# Tuning a helical minibinder against a SUF system NifU family protein

The starting design is an 85-residue minibinder that lays its second and third helices against the target, a SUF system NifU family Fe-S cluster assembly protein from a Xanthomonadales bacterium.

Target sequence: MSAAGAERRWQDLIVDHSQFPRHHGSLEKPTHHAEGENPLCGDRVRLYLDVGASGTIDKARFEATGCAISLASASLLATAIQGLKRDQALQLFDQARAMLTTGEAVSGIDDAELEALRLISRFPMRVKCASLCWHTLRQALRGAEGTVSTE

Starting binder: SEEDERRMRALIREFRPLERYMNKRIRERERRKPSREIRLAKAAFKRLSRDFKSVAEDGVDVEELAFSFPLLLSFERLFLRRFGN

The predicted pose of the binder on its target:
Amino acid sequence: MSAAGAERRWQDLIVDHSQFPRHHGSLEKPTHHAEGENPLCGDRVRLYLDVGASGTIDKARFEATGCAISLASASLLATAIQGLKRDQALQLFDQARAMLTTGEAVSGIDDAELEALRLISRFPMRVKCASLCWHTLRQALRGAEGTVSTE
Amino acid sequence: SEEDERRMRALIREFRPLERYMNKRIRERERRKPSREIRLAKAAFKRLSRDFKSVAEDGVDVEELAFSFPLLLSFERLFLRRFGN
Repeated sequence: MSAAGAERRWQDLIVDHSQFPRHHGSLEKPTHHAEGENPLCGDRVRLYLDVGASGTIDKARFEATGCAISLASASLLATAIQGLKRDQALQLFDQARAMLTTGEAVSGIDDAELEALRLISRFPMRVKCASLCWHTLRQALRGAEGTVSTE
Repeated sequence: SEEDERRMRALIREFRPLERYMNKRIRERERRKPSREIRLAKAAFKRLSRDFKSVAEDGVDVEELAFSFPLLLSFERLFLRRFGN
């Protein structure tokens, strides 16, 4: 794929996911949840997970306010973690964070849409926007480790 | 640099008529046939416009502005394909 073609596809992806976010919304009784905020730009993300007894993420929903990049990144995150085990999702967090910070392709990410996030690494201010939901994911999954079921 | 400033001014100059045009087209389409889809499109364009203006107001990095403007062009192309004519 040419560089110009890849950039247009990436731009269309961001627009599509910010306009039509996948898995947008909340869950009434999430097993795991967290909220992240970037105080410098005001981006906010809430993530709601239903992790089954097997450790599989059965449902993921999110709510977000902020820039198009943070919204699109959260939409891609919610799609990518459906059906993953908790540990797989944490591994995906590490891979996405590395991709966003270095701009290099990361083995283990086969989703072409998710892999397009690596182009954001060229724009440091946008890396923070794209990363917020991923840090929120880690918080949601780790918070459940230390949180008893009564909250 | 002088070239960066010239590029920035050019992008801002292109943005203003695009914003007016798209806001008009979105409002006309919304009046003709209200729907969840057009409401989402309206919100998305408002977000992209706000993102562009925020970077333009900072005035620091033409590359951040050049990153934001193509998203507006992509939105226009996709909007006209979906709701055009």

All structures here are computed, and every effect on binding is judged from those models rather than measured.

On the binder's second helix, Leu40 rests against target Phe20, while Arg47, Arg50 and Asp51 meet the stretch around target Cys67. The third helix follows the target helix running from Arg8 to Gln19, with binder Leu71, Phe75 and Leu78 gathered around target Val15. Binder Glu64 and Phe67 reach target Phe123 and Arg126. Each round makes its swaps in the parent, the best design up to that point.

## Round 1: F75Y/R77K

F75Y/R77K is predicted to be a large step back from the parent. Binder Tyr75 keeps target Val15 and also reaches Gln19. Binder Lys77 retains the salt bridge to target Asp12, but loses arginine's packing against Arg8 while staying near its positive charge. Binder Leu40 also leaves target Phe20. Lost packing may explain the drop, though neither swap is isolated.

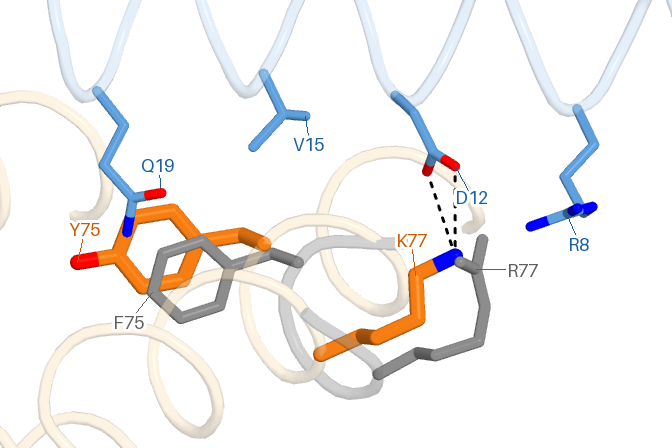
F75Y/R77K beside target Arg8, Asp12, Val15 and Gln19, with old side chains gray, new ones orange and target residues blue. Only one of the repeated predictions is pictured each time, with dashes for its possible hydrogen bonds; the description keeps to bonds found in a majority of the models.

## Round 2: P70A/S74A

The P70A/S74A variant engages the target more strongly than the parent in the model. Binder Ala70 only grazes target Gln11, which the proline leaned on, and Ala74 keeps Gln11 but gives up serine's hydrogen bond to target Asp12. Binder Glu64 gains a hydrogen bond to the backbone of target Met125. Alanine favors helix more than either old residue, so a better-seated third helix is a plausible cause. Both swaps carry forward.

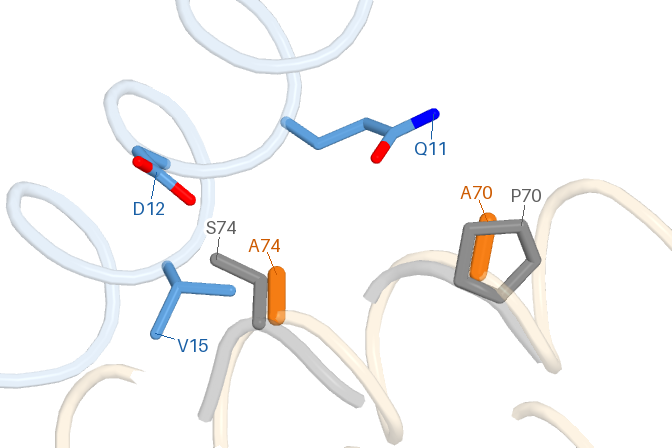
P70A/S74A with target Gln11, Asp12 and Val15.

## Round 3: V55I/F75W

The computed verdict on V55I/F75W is beneficial. Binder Ile55, like the valine before it, just brushes target Arg126. Binder Trp75 still covers target Val15 and adds a hydrogen bond to Gln19, which an indole NH can offer and a phenyl ring cannot. That makes tryptophan the likelier contributor, and the pair joins the parent.

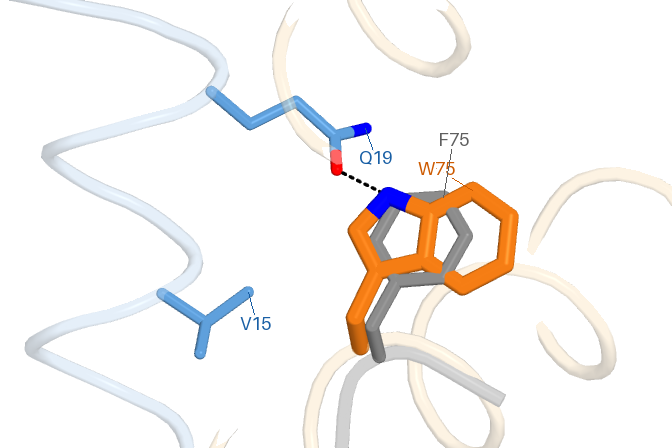
F75W with target Val15 and Gln19.

## Round 4: R20E/Y21R/D58A/E64D

The modelled interaction of R20E/Y21R/D58A/E64D keeps roughly the parent's strength. Binder positions 20, 21 and 58 make no lasting target contact before or after. The shorter Asp64 holds the salt bridge to target Arg126 but lets go of Phe123 and Met125, suggesting that glutamate's extra reach adds little. The parent stays.

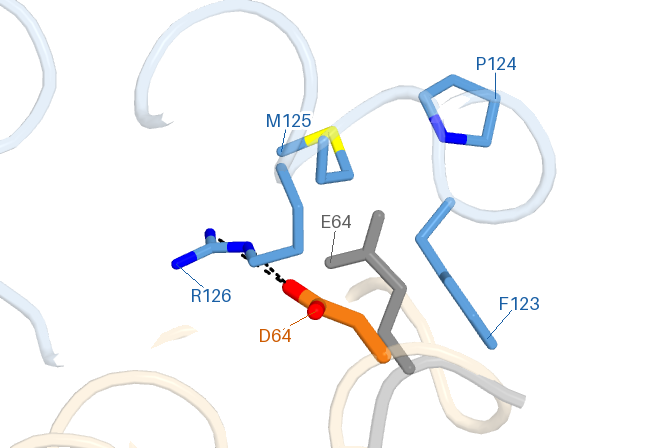
E64D with target Phe123, Pro124, Met125 and Arg126.

## Round 5: A10K/P17A/L40F/E63D

A10K/P17A/L40F/E63D is likely to bind about as well as the parent. Binder positions 10 and 17 lie off the interface, and position 63 skims target Phe123 with either acid. Binder Phe40 takes over leucine's contact with target Phe20, so either large hydrophobe seems to serve. Binder Arg50 loses its hydrogen bond to the backbone of target Gly66 at no evident cost. Nothing is carried forward.

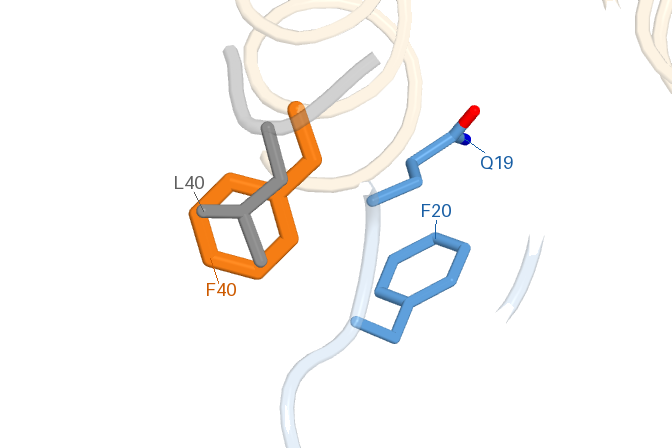
L40F with target Gln19 and Phe20.

## Round 6: E37S/L40A/R50E/D51K

Under E37S/L40A/R50E/D51K, predicted binding is much worse. Binder Ala40 no longer reaches target Phe20 and, like Ser37, only grazes Gln19. Binder Glu50 drops the bond to target Gly66. Binder Lys51 abandons target Cys67 and the Ala68 backbone, whose NH can donate to a carboxylate but not to an ammonium group. Binder Arg47 loses its packing too, so the second helix appears to loosen at several points.

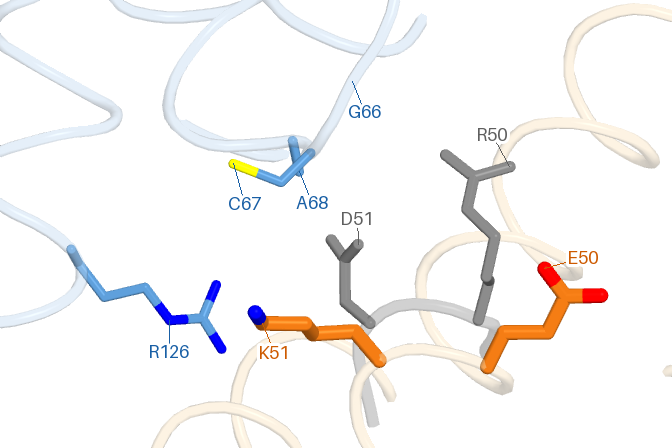
R50E/D51K with target Gly66, Cys67, Ala68 and Arg126.

## Round 7: D51E/E57R/E64L/S68Q

D51E/E57R/E64L/S68Q is a predicted improvement on the parent. Binder Glu51 preserves aspartate's hold on target Cys67 and the Ala68 backbone. Binder Arg57 stays off the target, and Gln68 makes only a glancing contact with target Arg126.

Binder Leu64 gives up the salt bridge and the Met125 backbone bond, and lies against target Phe123 and Arg126. A nonpolar side chain may suit that aromatic ring and arginine stem better than an acid, although the credit cannot be divided. All four swaps enter the parent.

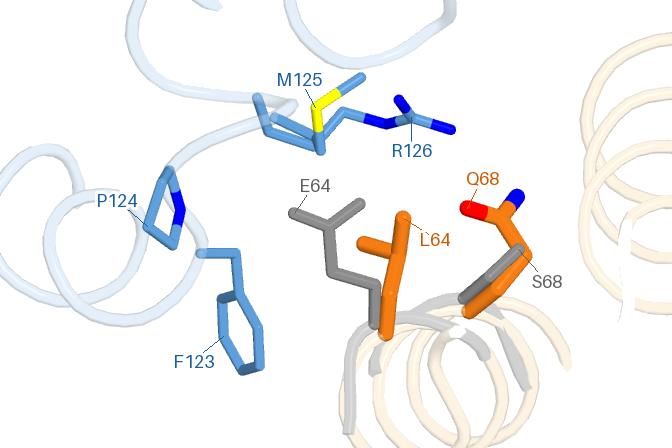
E64L/S68Q with target Phe123, Pro124, Met125 and Arg126.

## Round 8: L40T/R82H

In the model, L40T/R82H engages the target far less strongly than the parent. Binder Thr40 still meets target Phe20 and adds Gln19, while His82 sits closer against Phe20 than arginine did. Elsewhere, binder Glu37 leaves target Phe20 and binder Leu48 leaves target Ala68. Threonine is smaller, more polar and a poorer helix former than leucine, but the contacts alone hardly explain so large a loss.

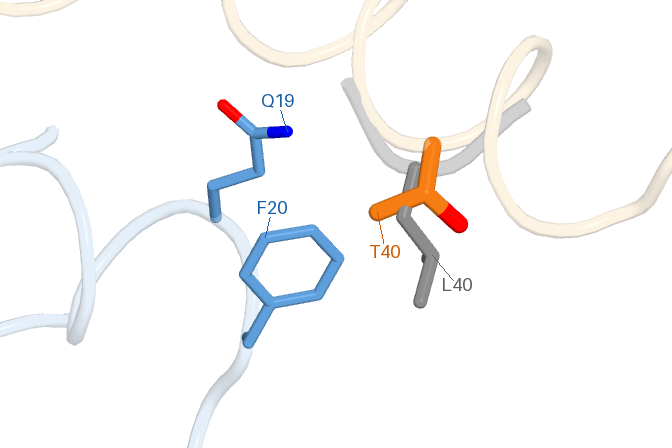
L40T with target Gln19 and Phe20.

## Round 9: E51I/L71V

The computed effect of E51I/L71V is severely detrimental. The variant cannot be placed reliably on the target, so only the old contacts can guide us. Isoleucine cannot accept binder Glu51's hydrogen bond from the target Ala68 backbone, and valine shortens binder Leu71, which lay against target Gln11 and Val15. Either change could undermine the fit.

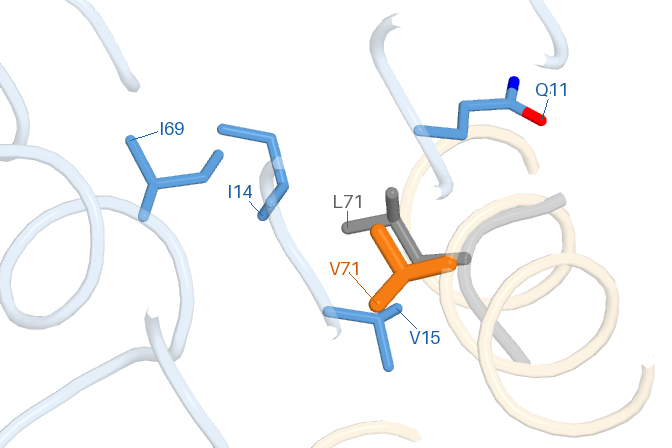
L71V with target Gln11, Ile14, Val15 and Ile69.

## Round 10: Q68M/L78F

The predicted interaction of Q68M/L78F loses a great deal of strength against the parent. Binder Met68 gives up a faint contact with target Arg126. Binder Phe78 leaves leucine's place on target Val15 and Asp16 for Gln19 and Phe20, and binder Leu48 comes off target Val15 and Ala68. The ring may fit poorly in leucine's space, disturbing the packing around Val15.

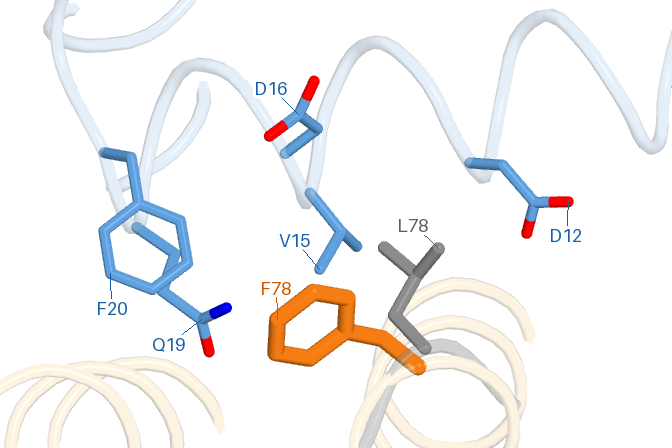
L78F with target Asp12, Val15, Asp16, Gln19 and Phe20.

## Round 11: R81K/R82P

R81K/R82P is expected to bind far less avidly than the parent. Binder Arg81 and Arg82 only brushed target Asp12 and Phe20, respectively, and neither replacement keeps a lasting contact. Binder Glu37 and Leu48 also lose target Phe20 and Ala68. Such marginal contacts seem too little to explain the result; proline may distort the end of the third helix.

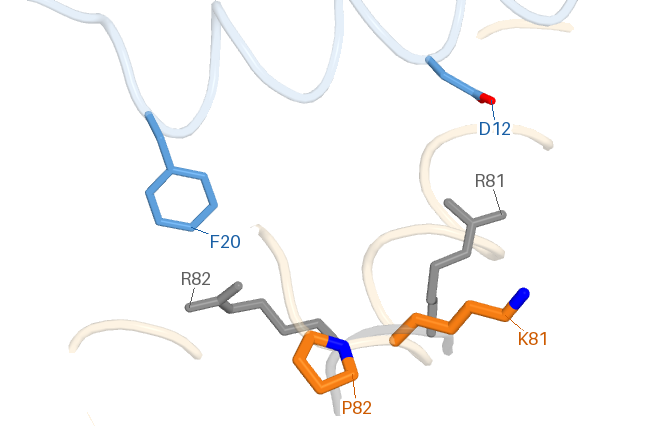
R81K/R82P with target Asp12 and Phe20.

## Round 12: A41S/L64E

With A41S/L64E, modelled binding is much worse, and no dependable complex emerges. Binder Ala41 was at the fringe of target Gln19, while Leu64 lay against target Phe123 and Arg126. Restoring the acid removes that nonpolar contact, but earlier parents docked with Glu64, so the serine or the changed surroundings probably matter too.

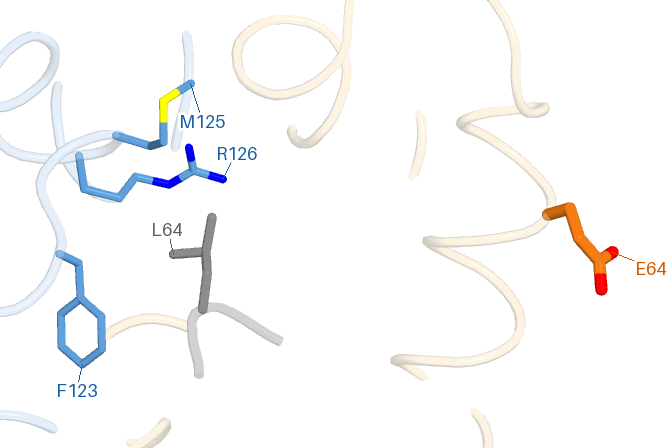
L64E, laid onto the parent's pose, with target Phe123, Met125 and Arg126.

## Round 13: L40A/A70E/R77H/L78F

L40A/A70E/R77H/L78F is a steep predicted regression, with no trustworthy docking. The swaps shrink binder Leu40 at target Phe20, put an acid beside target Gln11, remove the arginine that paired with target Asp12, and enlarge binder Leu78 at target Val15 and Asp16. L40A and L78F have each appeared in another much weaker variant, though never alone.

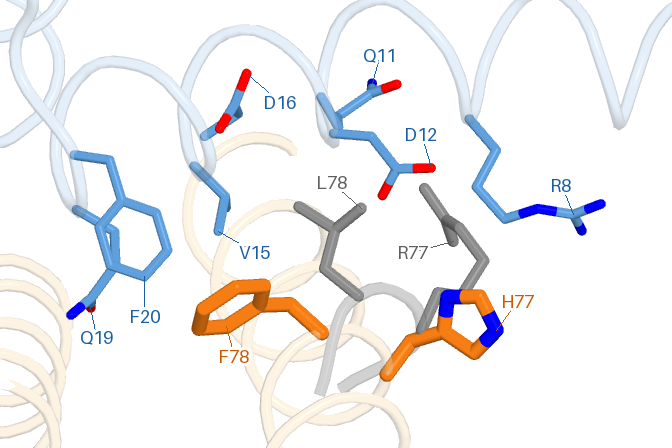
R77H/L78F with target Arg8, Asp12, Val15, Asp16, Gln19 and Phe20.

## Round 14: A41S/W75F

The A41S/W75F variant is predicted to engage far more weakly than the parent, and its placement is uncertain. Phenylalanine cannot make binder Trp75's hydrogen bond to target Gln19, which fits round 3. Yet the starting design docked with Phe75, and A41S, also beside Gln19, is shared with round 12, so the serine may contribute.

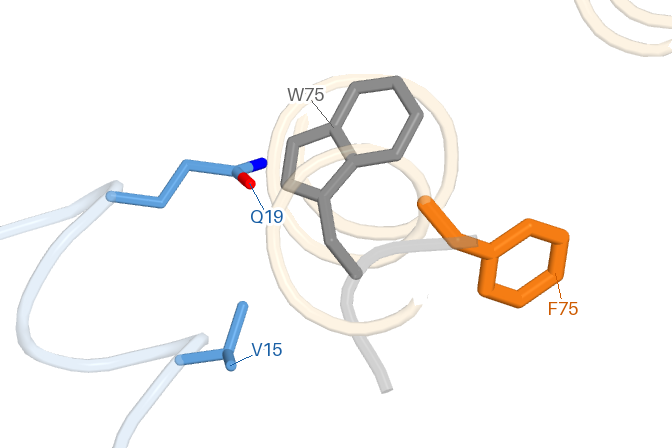
W75F, laid onto the parent's pose, with target Val15 and Gln19.

## Round 15: E63I/R77S

The model finds E63I/R77S strongly detrimental and settles on no convincing complex. Binder Glu63 only skimmed target Phe123, whereas Arg77 bridged to target Asp12 and lay along Arg8 despite their like charges. Serine has neither the charge nor the length for this, making it the likelier cause.

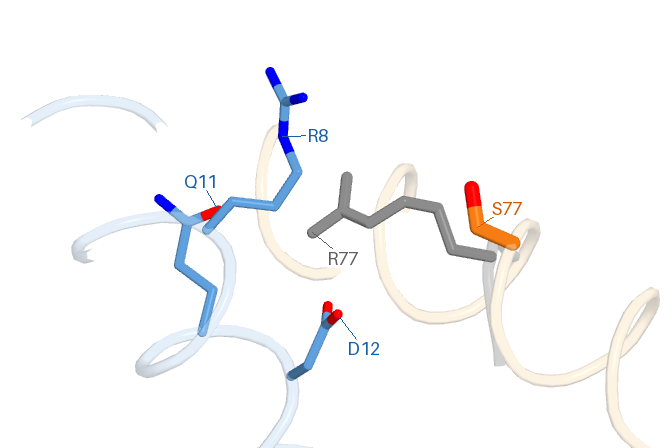
R77S, laid onto the parent's pose, with target Arg8, Gln11 and Asp12.

## Round 16: R47Q/E63M/F67A/R77G

The computed interaction of R47Q/E63M/F67A/R77G falls far below the parent's, leaving the binding mode unresolved. Binder Arg47 lay across target Cys67, Ala68 and Leu71, and binder Phe67 covered target Ile69, Leu119 and Phe123. Both are shortened, while glycine removes the salt bridge to target Asp12. The peripheral E63M probably matters least, but no single loss can be blamed.

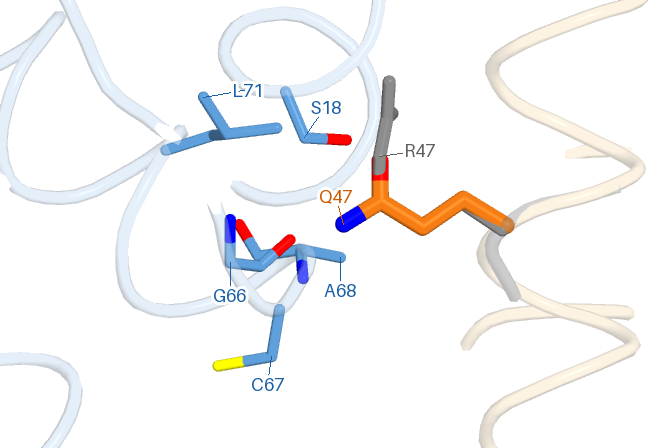
R47Q, laid onto the parent's pose, with target Ser18, Gly66, Cys67, Ala68 and Leu71.

## Round 17: E37I/A41V/A74S/R81K

E37I/A41V/A74S/R81K is likely to bind much less avidly than the parent, and again the model cannot seat it reliably. Binder Glu37 touched target Phe20, while Ala41 and Arg81 grazed target Gln19 and Asp12. Binder Ala74 nestled among target Gln11, Asp12 and Val15. Restoring serine there partly reverses round 2, and two new β-branched residues may strain the second helix.

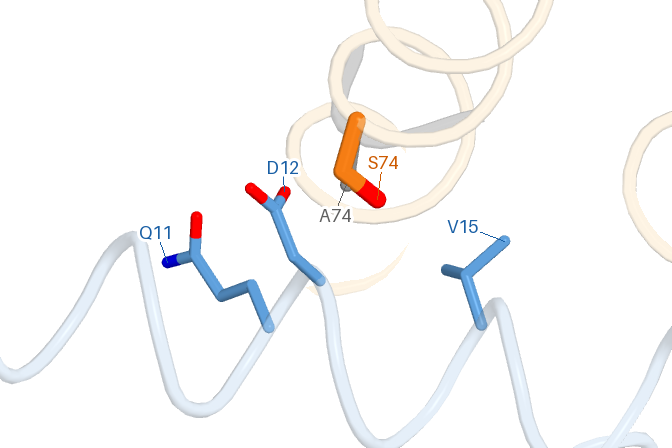
A74S, laid onto the parent's pose, with target Gln11, Asp12 and Val15.

## Round 18: L64F/A74V

Under L64F/A74V, predicted binding is worse. Binder Phe64 keeps target Phe123 and Arg126 and adds Ile69, while Val74 keeps target Asp12 and Val15 but loses Gln11. Binder Arg47 and Phe67 gain contacts, yet Glu37 leaves target Phe20 and Leu48 leaves target Val15 and Ala68. The added bulk may shift the binder, trading one fit for a poorer one.

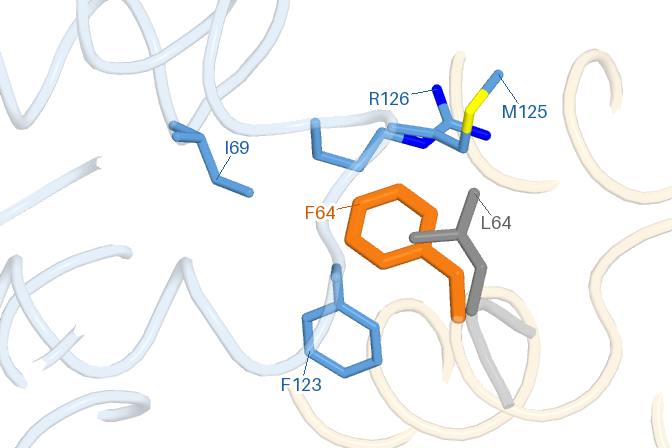
L64F with target Ile69, Phe123, Met125 and Arg126.

## The resulting design

The best design overall comes from round 7 and carries D51E/V55I/E57R/E64L/S68Q/P70A/S74A/F75W. It is predicted to bind far better than the start, with a confidently modelled interface.

Final binder: SEEDERRMRALIREFRPLERYMNKRIRERERRKPSREIRLAKAAFKRLSREFKSIARDGVDVELLAFQFALLLAWERLFLRRFGN

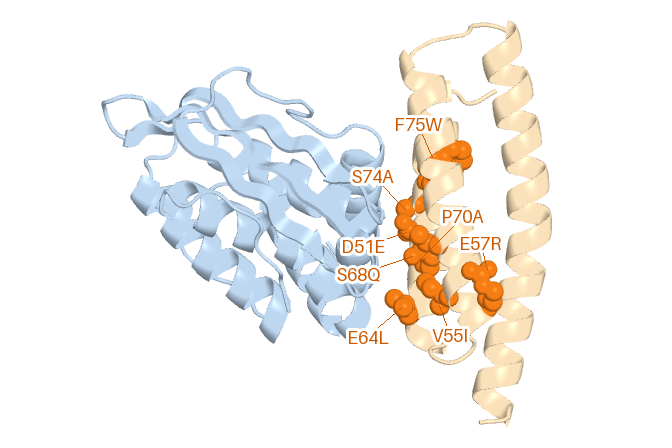
The final complex, with the target pale blue, the binder pale orange and side chains that differ from the start as orange spheres.

## What this target wants

Because the swaps came in groups, each preference is an inference. The predictions favor nonpolar cover around target Val15, supplied by binder Leu48, Leu71, Trp75 and Leu78, with tryptophan also hydrogen bonding to target Gln19. Alanines at binder 70 and 74 suit the close approach to the target helix, and Arg77 supplies a long, positive partner for target Asp12.

On the second helix, the models favor leucine or phenylalanine at binder 40 against target Phe20, with Ala41 and Ala44 beside target Gln19. They also favor keeping binder Arg47 across the target's Cys67 region and an acid at binder 51 for the target Ala68 backbone. Around target Phe123, binder Phe67 and Leu64 make the preferred nonpolar pair, and the salt bridge to target Arg126 appears dispensable.

The predictions argue against small residues at binder 40, losing the acid at 51, shortening 47, 67 or 71, and replacing Arg77, even with lysine. They also discourage serine at 41, extra bulk at 74 or 78, and proline at 82. Added contacts are no guarantee of a better design, since several variants gain them locally while losing packing elsewhere and are predicted to bind more weakly.